The target is a bacterial sulfurtransferase of the TusA family: MSELPDAHVEWDAGRLGCGEVLVMLRSRMRRLAGGQVLKVTVRDLGAPEEMPAWCRMTRRRLLRADHPDYWIEQRQEP

The starting antibody Fv, numbered sequentially along each chain: VH: QVQLQESGAELVRPGASVKLSCKASGYTSTSYFSNWVKQRPGQGLEWIGNIDSDNDKTNYNQKFKDKATLTVDKSSNTAYIQLSSPTSEDSAVYYCTRTDGDGVYWGQGTTLTVSA VL: DIQLTQSPALMSASPGEKVTMTCSASSSVTFVYWYQQKPRSSPKPWIYLVNGLASGVPARFSGSGSGTSYSLTISSMEAEDAATYYCQQLSLTSSTFGGGTKLELK

Predicted structure:
């Protein structure tokens, strides 16, 4: 059994650069209810630094970071 | 709804340290970034610095490093800026802001006047 | 260390015109915000994270950009849009505002 929660939504960002991914990420996360998890695949080499920073700045929990995959929990509060 | 209520206008003599406050209401998160922004009359916006409520770590614009001290009191949901050795150059409106996710909140501003 | 240059510093537009203003960074930035400020008022959050409209912002506003080049666009100018607009880059440890673009009604 996986030790990680299953993602509620998965998004493969393809070859998008991390900056463009972060722009789109706000909109995609807002579609989730609090506590739901997005798995996003971000292949840009900047992602290991930028994805944790984005999660902290937007107060969303980064459940797992295993480049190129990131599991982000939508915050419980609006 | 979230409100950031800043302390009232201040008139101080040069050199007399002053501490401005910013109390949040309608705000339930204890994990946020608190920022302060300066705007002189007819001028643009200057970021002074921030403080992370989780660990009290501060970051300052180099221009304000020896001028401003940022603190937070999480129990009263209040952020503070202390300005040391004020001069006429410190006369401005000071805004507090707070970020905690998708939201950015601004206070109404506090006018500080440093007399000549 | 990152400088934001807003262009133009001053512009005017007639009702119905498309308005575009720019914010250029001295090096690549990720988190860009926009604010609207009218005289005697505090700045209001306008656009979050490049392209997310703040609550109550009319749909005629949009934001775009990446890397070092960002823009704010009004698809059709209205009188109430006359204001000064500021861009801001924000990181965990620092932030910079642009010098502002003053938009006047022609």
């Amino acid at each position: 059994m996986s030790e990680l929660p299953d993602a509620h939504v998965e998004w493969d960002a393809g070859r998008l650069g991390c900056g463009e991914v972060l722009v789109m990420l706000r909109s995609r996360m807002r579609r989730l209810a609090g506590g739901q998890v997005l798995k996003v695949t971000v292949r840009d080499l900047g992602a290991p630094e930028e994805m944790p920073a984005w999660c902290r700045m937007t107060r969303r929990r980064l459940l797992r970071a295993d480049h190129p995959d990131y599991w982000i929990e939508q915050r419980q509060e609006p | 709804q979230v409100q950031l209520q800043e302390s009232g206008a201040e008139l101080v003599r040069p050199g007399a340290s002053v501490k401005l406050s910013c109390k949040a209401s309608g705000y339930t998160s204890t994990s946020y970034f608190s920022n302060w922004v300066k705007q002189r009359p007819g001028q643009g916006l200057e970021w002074i610095g921030n403080i992370d409520s989780d660990n009290d770590k501060t970051n300052y614009n180099q221009k304000f490093k020896d001028k401003a001290t940022l603190t937070v009191d999480k129990s009263s949901n209040t952020a503070y800026i202390q300005l040391s050795s004020p001069t006429s150059e410190d006369s401005a409106v000071y805004y507090c802001t707070r970020t905690d996710g998708d939201g950015v909140y601004w206070g109404q501003g506090t006018t500080l006047t440093v007399s000549a | 260390d990152i400088q934001l240059t807003q262009s133009p510093a001053l512009m005017s537009a007639s009702p119905g015109e498309k308005v575009t203003m720019t914010c250029s960074a001295s090096s690549s930035v990720t988190f860009v915000y926009w604010y609207q400020q009218k005289p005697r008022s505090s700045p209001k959050p306008w656009i979050y994270l490049v392209n997310g409209l703040a609550s109550g912002v009319p749909a005629r506003f949009s934001g775009s950009g990446s890397g070092t080049s960002y823009s704010l666009t009004i698809s059709s100018m209205e009188a109430e849009d006359a204001a000064t607009y500021y861009c801001q880059q924000l990181s965990l440890t620092s932030s910079t505002f642009g010098g502002g673009t003053k938009l006047e009604l022609k």

All structures and binding changes here come from computer predictions, and none has been measured.

What does methionine in place of light Phe31 do? It is expected to make little difference, so the starting design remains the incumbent, the best so far. Phenylalanine rests against the target's Ala53, Trp54 and Met57. Methionine, also hydrophobic, keeps the latter two contacts, while light Thr30 gains a hydrogen bond to target Glu50.

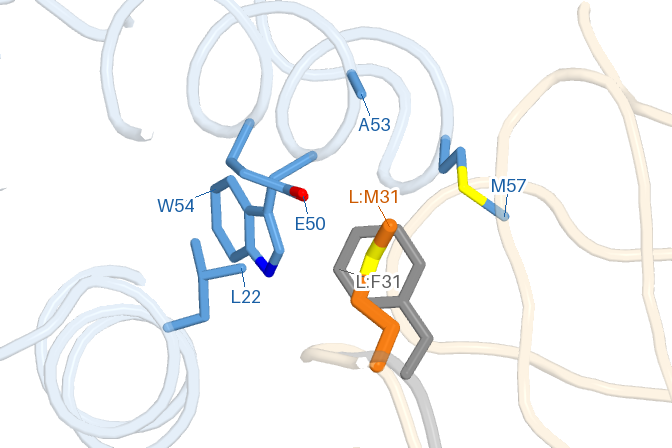
Light Phe31 (old, gray) and methionine (new, orange), with target residues including Ala53, Trp54 and Met57 in blue. The close-ups each come from a single predicted structure, whose polar contacts are dashed; only those that persist from model to model count as bonds in the text.

How about aspartate in place of heavy Phe33? This swap is expected to help, and the design becomes the incumbent. The ring only grazes target Arg56 and Met57, whereas aspartate forms salt bridges with target Arg56 and Arg59. Pairing a negative charge with two positive ones probably explains the gain. Hydrogen bonds also appear from heavy Ser29 to target Glu77 and from light Thr30 to target Glu50.

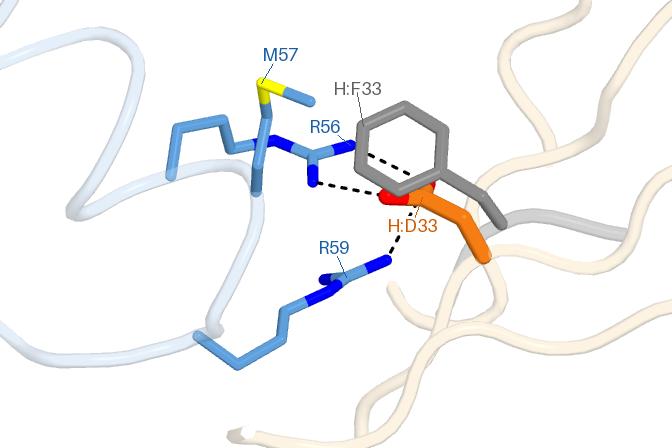
Aspartate in place of heavy Phe33, with target Arg56, Met57 and Arg59.

What follows from leucine in place of heavy Gly101 and serine in place of light Thr30? Together they are expected to hurt, and neither is kept. Glycine lies at the edge of target Thr58, Arg60 and Arg75, and leucine settles against that last arginine. Serine retains threonine's hydrogen bond to target Glu50 but loses its packing there. Either swap could be responsible.

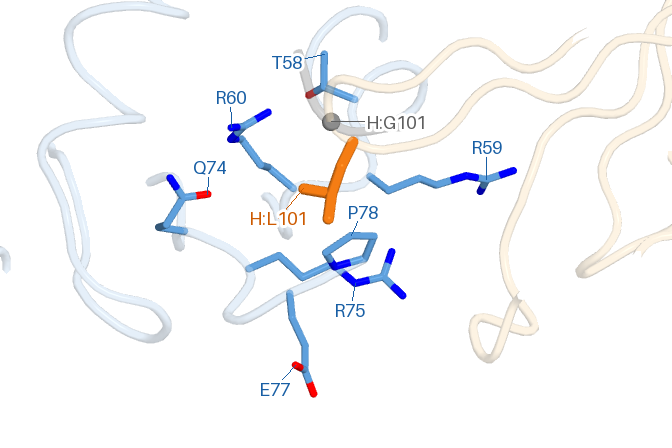
Leucine in place of heavy Gly101, near target Thr58, Arg60 and Arg75.

Suppose the design has glutamate in place of heavy Ser53 and aspartate in place of heavy Gly101? The pair is expected to hurt badly, so the incumbent stays. Serine skims target Arg59 and glycine skims target Arg60 and Arg75, so acids look chemically suitable. Yet the variant cannot be placed confidently on the target, leaving no contacts to explain the loss.

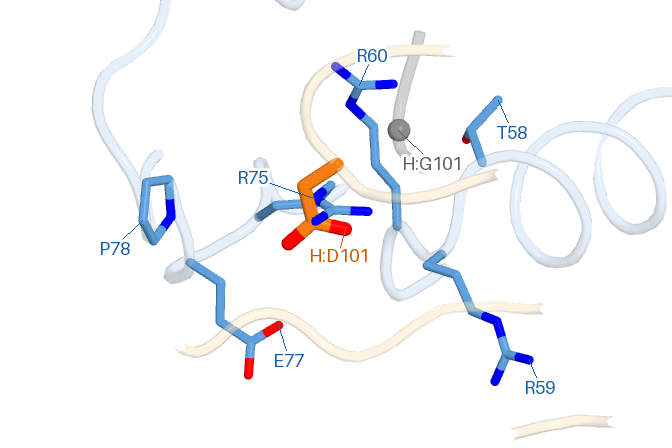
Aspartate in place of heavy Gly101, laid onto the earlier design's pose near target Arg59, Arg60 and Arg75.

What about lysine in place of heavy Ser31? Predicted binding hardly moves, and serine stays. Its hydrogen bond to target Arg59 gives way to packing by the longer lysine. That new contact may offset losses elsewhere, including the salt bridge from heavy Asp54 to the same arginine.

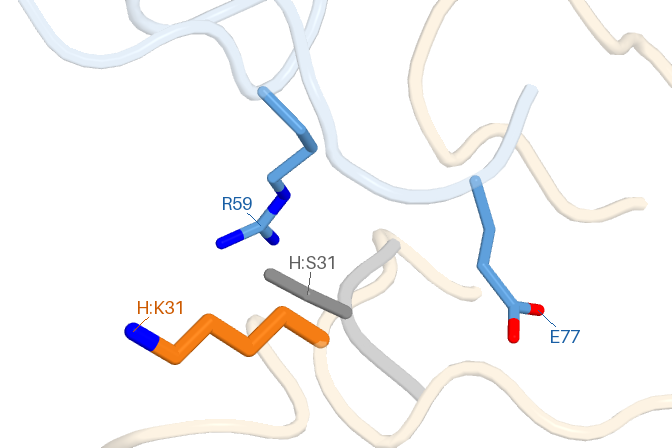
Lysine in place of heavy Ser31, with target Arg59 and Glu77.

How does isoleucine in place of light Leu49 fare? No real change is expected, and the incumbent stands. Both isomers only brush the target's Leu22, Val23 and Trp54, with isoleucine also just reaching Thr58. Reshaping such a loose contact seems to matter little.

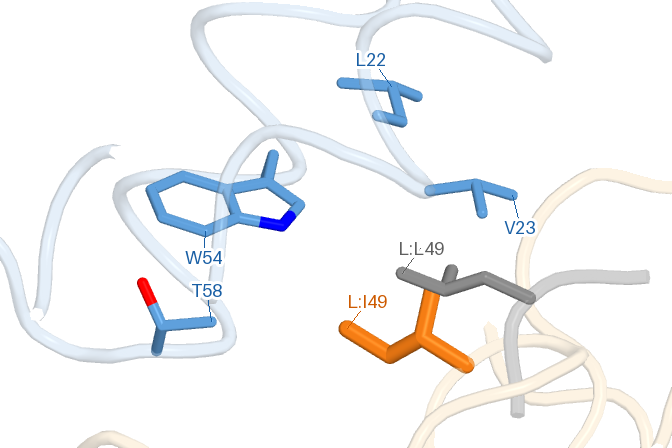
Isoleucine in place of light Leu49, with target Leu22, Val23, Trp54 and Thr58.

And histidine in place of heavy Gly101? It is expected to hurt and is dropped. Where glycine makes only faint contact, histidine packs against target Arg60 and Arg75 and makes a backbone hydrogen bond to the former. However, heavy Asp102 loses its salt bridge to that Arg60, and the hydrogen bonds to target Glu77 and Glu50 disappear. Accommodating the ring may cost more than it returns.

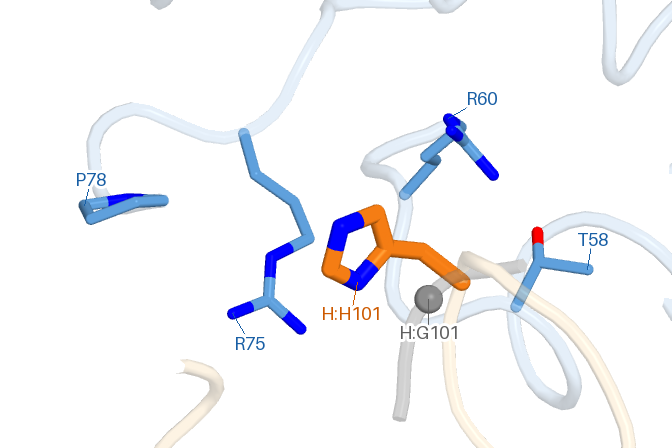
Histidine in place of heavy Gly101, with target Thr58, Arg60, Arg75 and Pro78.

What happens with asparagine in place of heavy Asp33 and serine in place of heavy Asp102? These swaps are expected to hurt severely, so both aspartates remain. In the incumbent, heavy Asp33 pairs with target Arg56 and Arg59, while heavy Asp102 pairs with target Arg30 and Arg60 and leans on Arg26. The variant has no reliable pose. Neutral side chains cannot make those salt bridges, a likely cause, though each swap's share is unknown.

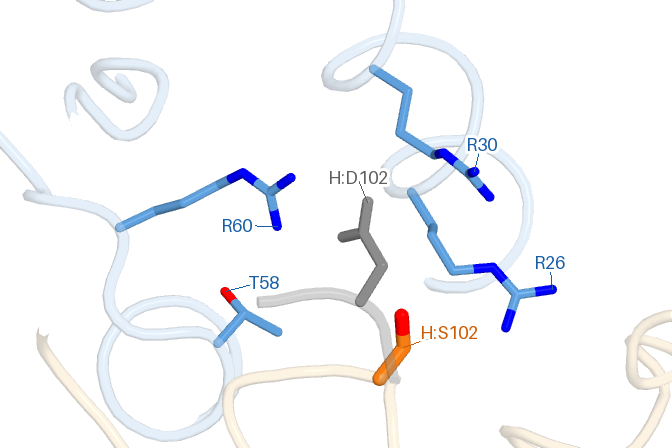
Serine in place of heavy Asp102, laid onto the earlier design's pose near target Arg26, Arg30 and Arg60.

What of glutamine in place of heavy Asp102, with histidine in place of light Asn51? This combination is expected to hurt greatly and is discarded. Glutamine removes the charge facing target Arg30 and Arg60, while light Asn51 scarcely reaches target Val23 to begin with. The lost charge is a plausible cause, but no dependable pose emerges, and histidine may contribute.

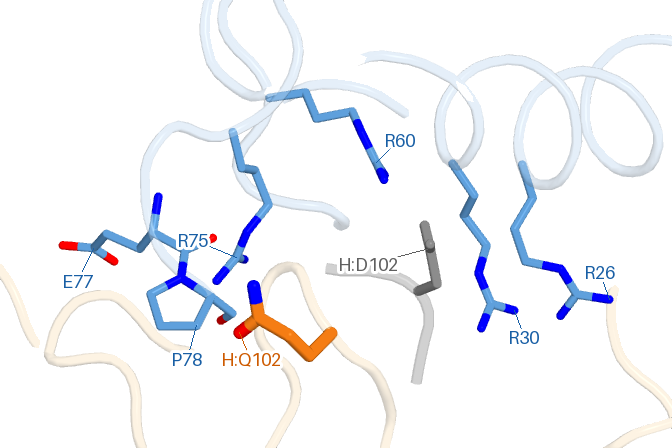
Glutamine in place of heavy Asp102, laid onto the earlier design's pose near target Arg26, Arg30 and Arg60.

How does a design do with histidine in place of both heavy Tyr32 and heavy Asp52? The swaps are expected to hurt, and the incumbent holds. Tyrosine makes a backbone hydrogen bond to target Arg59, and aspartate forms salt bridges with target Arg56 and Arg59. Histidine offers no negative charge, which may matter, but the new pose is uncertain and the two effects cannot be separated.

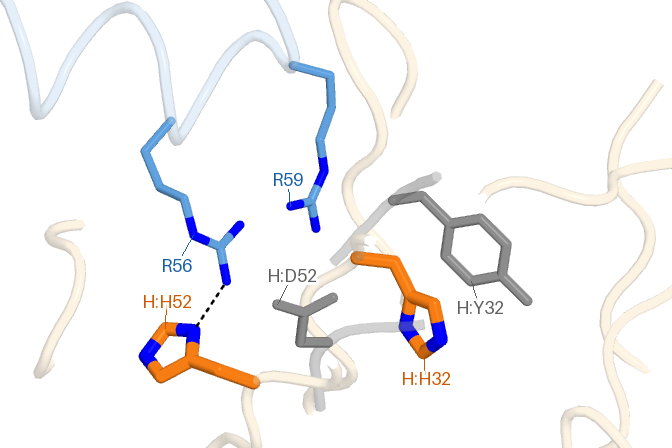
Histidine in place of heavy Tyr32 and heavy Asp52, with target Arg56 and Arg59.

What does aspartate in place of heavy Gly101 do alone? It is expected neither to help nor to hurt, so glycine stays. Faint contacts become salt bridges to target Arg30 and Arg60, with packing against Arg26 and Thr58. Meanwhile, heavy Ser31 and Tyr32 lose their hydrogen bonds to target Arg59, so gains and losses may cancel. This suggests that the earlier large setback with this swap comes from heavy Glu53, or from the two acids combined.

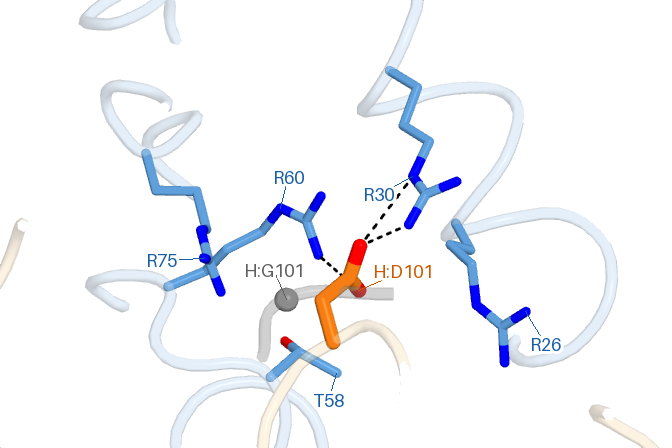
Aspartate in place of heavy Gly101, with target Arg26, Arg30, Thr58 and Arg60.

And threonine in place of heavy Gly101? This one is expected to hurt and is left behind. Glycine sits lightly beside target Thr58, Arg60 and Arg75, but the threonine design yields no trustworthy contacts to compare. Branching close to the backbone might restrict the shape of this loop, CDR-H3.

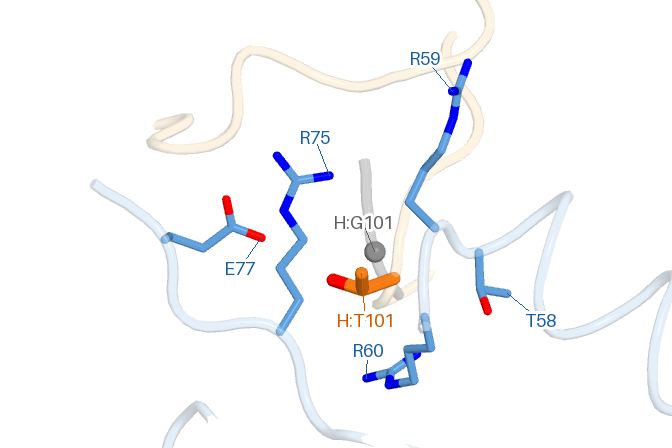
Threonine in place of heavy Gly101, near target Thr58, Arg60 and Arg75.

What comes of aspartate in place of light Asn51? It is expected to help, making this design the incumbent. Asparagine merely brushes target Val23, whereas aspartate forms a salt bridge with target Arg26. The side chains are nearly the same size, so charge is the likely reason. Packing shifts too, with light Thr30 taking over from light Phe31 against target Leu22.

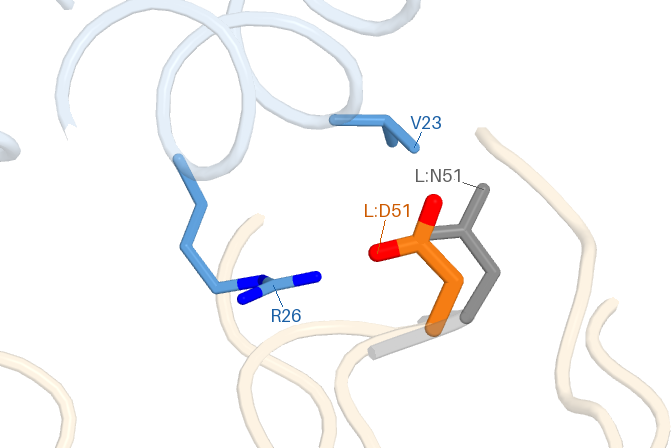
Aspartate in place of light Asn51, with target Val23 and Arg26 and the earlier binder laid onto this variant's pose.

How about methionine in place of heavy Asp100, plus tryptophan in place of light Tyr48? The two are expected to help, and both pass into the new incumbent. Methionine gives up a salt bridge to target Arg75 and only grazes target Thr58, Arg59 and Arg75. At the framework position, tyrosine skims target Arg26, and tryptophan skims both Arg26 and Arg30. These contacts do not explain the gain, and neither swap can be credited alone.

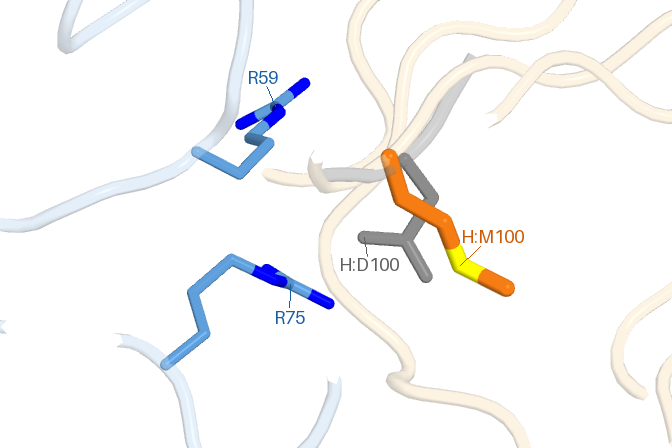
Methionine in place of heavy Asp100, with target Arg59 and Arg75.

What is the effect of tyrosine in place of heavy Gly101? It is expected to hurt a great deal, so glycine is retained. In this incumbent, glycine's backbone forms a hydrogen bond with the backbone of target Thr58. A bulky ring may prevent that close approach, although the variant's pose is too uncertain to show it.

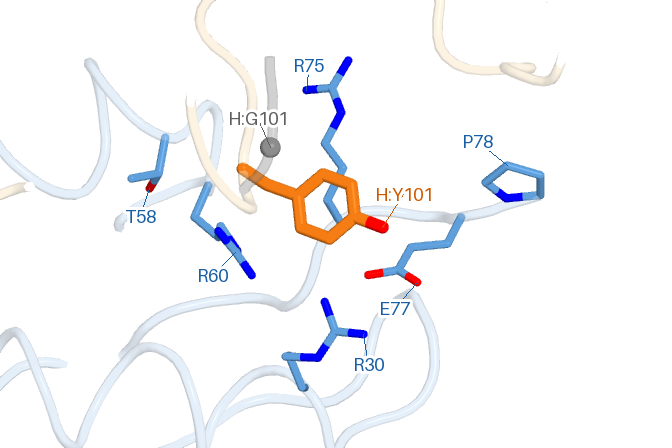
Tyrosine in place of heavy Gly101, near target Arg30, Thr58, Arg60 and Arg75.

What about phenylalanine in place of both heavy Tyr27 and heavy Tyr32? Removing the two hydroxyl groups is expected to hurt, and the tyrosines stay. Heavy position 27 has no stable target contact either way, and position 32 keeps its backbone hydrogen bond to target Arg59. Nearby, heavy Asp33 loses its salt bridge to target Arg56 as heavy Asp54 gains one. The effect may be indirect, as the swapped residues' own contacts do not account for it.

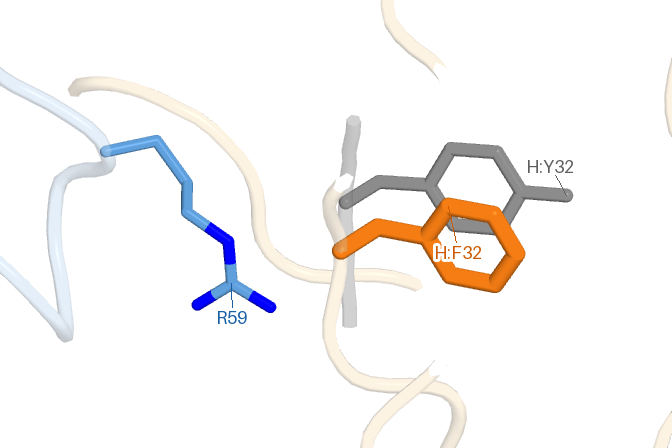
Phenylalanine in place of heavy Tyr32, with target Arg59.

Which design is best overall? It carries aspartate in place of heavy Phe33, methionine in place of heavy Asp100, tryptophan in place of light Tyr48 and aspartate in place of light Asn51. It is predicted to bind far better than the start, with moderate confidence in the modelled interface.

Its sequence is: VH: QVQLQESGAELVRPGASVKLSCKASGYTSTSYDSNWVKQRPGQGLEWIGNIDSDNDKTNYNQKFKDKATLTVDKSSNTAYIQLSSPTSEDSAVYYCTRTMGDGVYWGQGTTLTVSA VL: DIQLTQSPALMSASPGEKVTMTCSASSSVTFVYWYQQKPRSSPKPWIWLVDGLASGVPARFSGSGSGTSYSLTISSMEAEDAATYYCQQLSLTSSTFGGGTKLELK

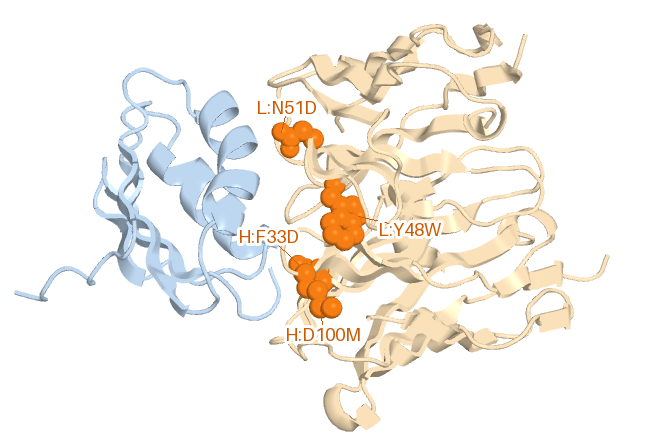
The whole final complex, with the target pale blue, the binder pale orange and side chains that differ from the start as orange spheres.

What does this target want from a binder? The predictions favor well-placed aspartates facing its arginines: heavy 33 and 52 for target Arg56 and Arg59, heavy 54 for Arg59, heavy 102 for Arg30 and Arg60, and light 51 for Arg26. Hydrophobic side chains supply packing, with light Phe31, Leu90 and Leu92 around target Met57, light Phe31 also on target Trp54, and light Thr30 and Val50 against target Leu22 and Val23. Heavy Met100 and light Trp48 are favored as a pair, for unclear reasons.

At heavy 101, the predictions favor glycine, tolerate aspartate and disfavor leucine, histidine, threonine and especially tyrosine. Judging from paired swaps only, they also discourage neutralizing heavy 33, 52 or 102, removing both hydroxyls from heavy Tyr27 and Tyr32, and adding acids at heavy 53 and 101 together.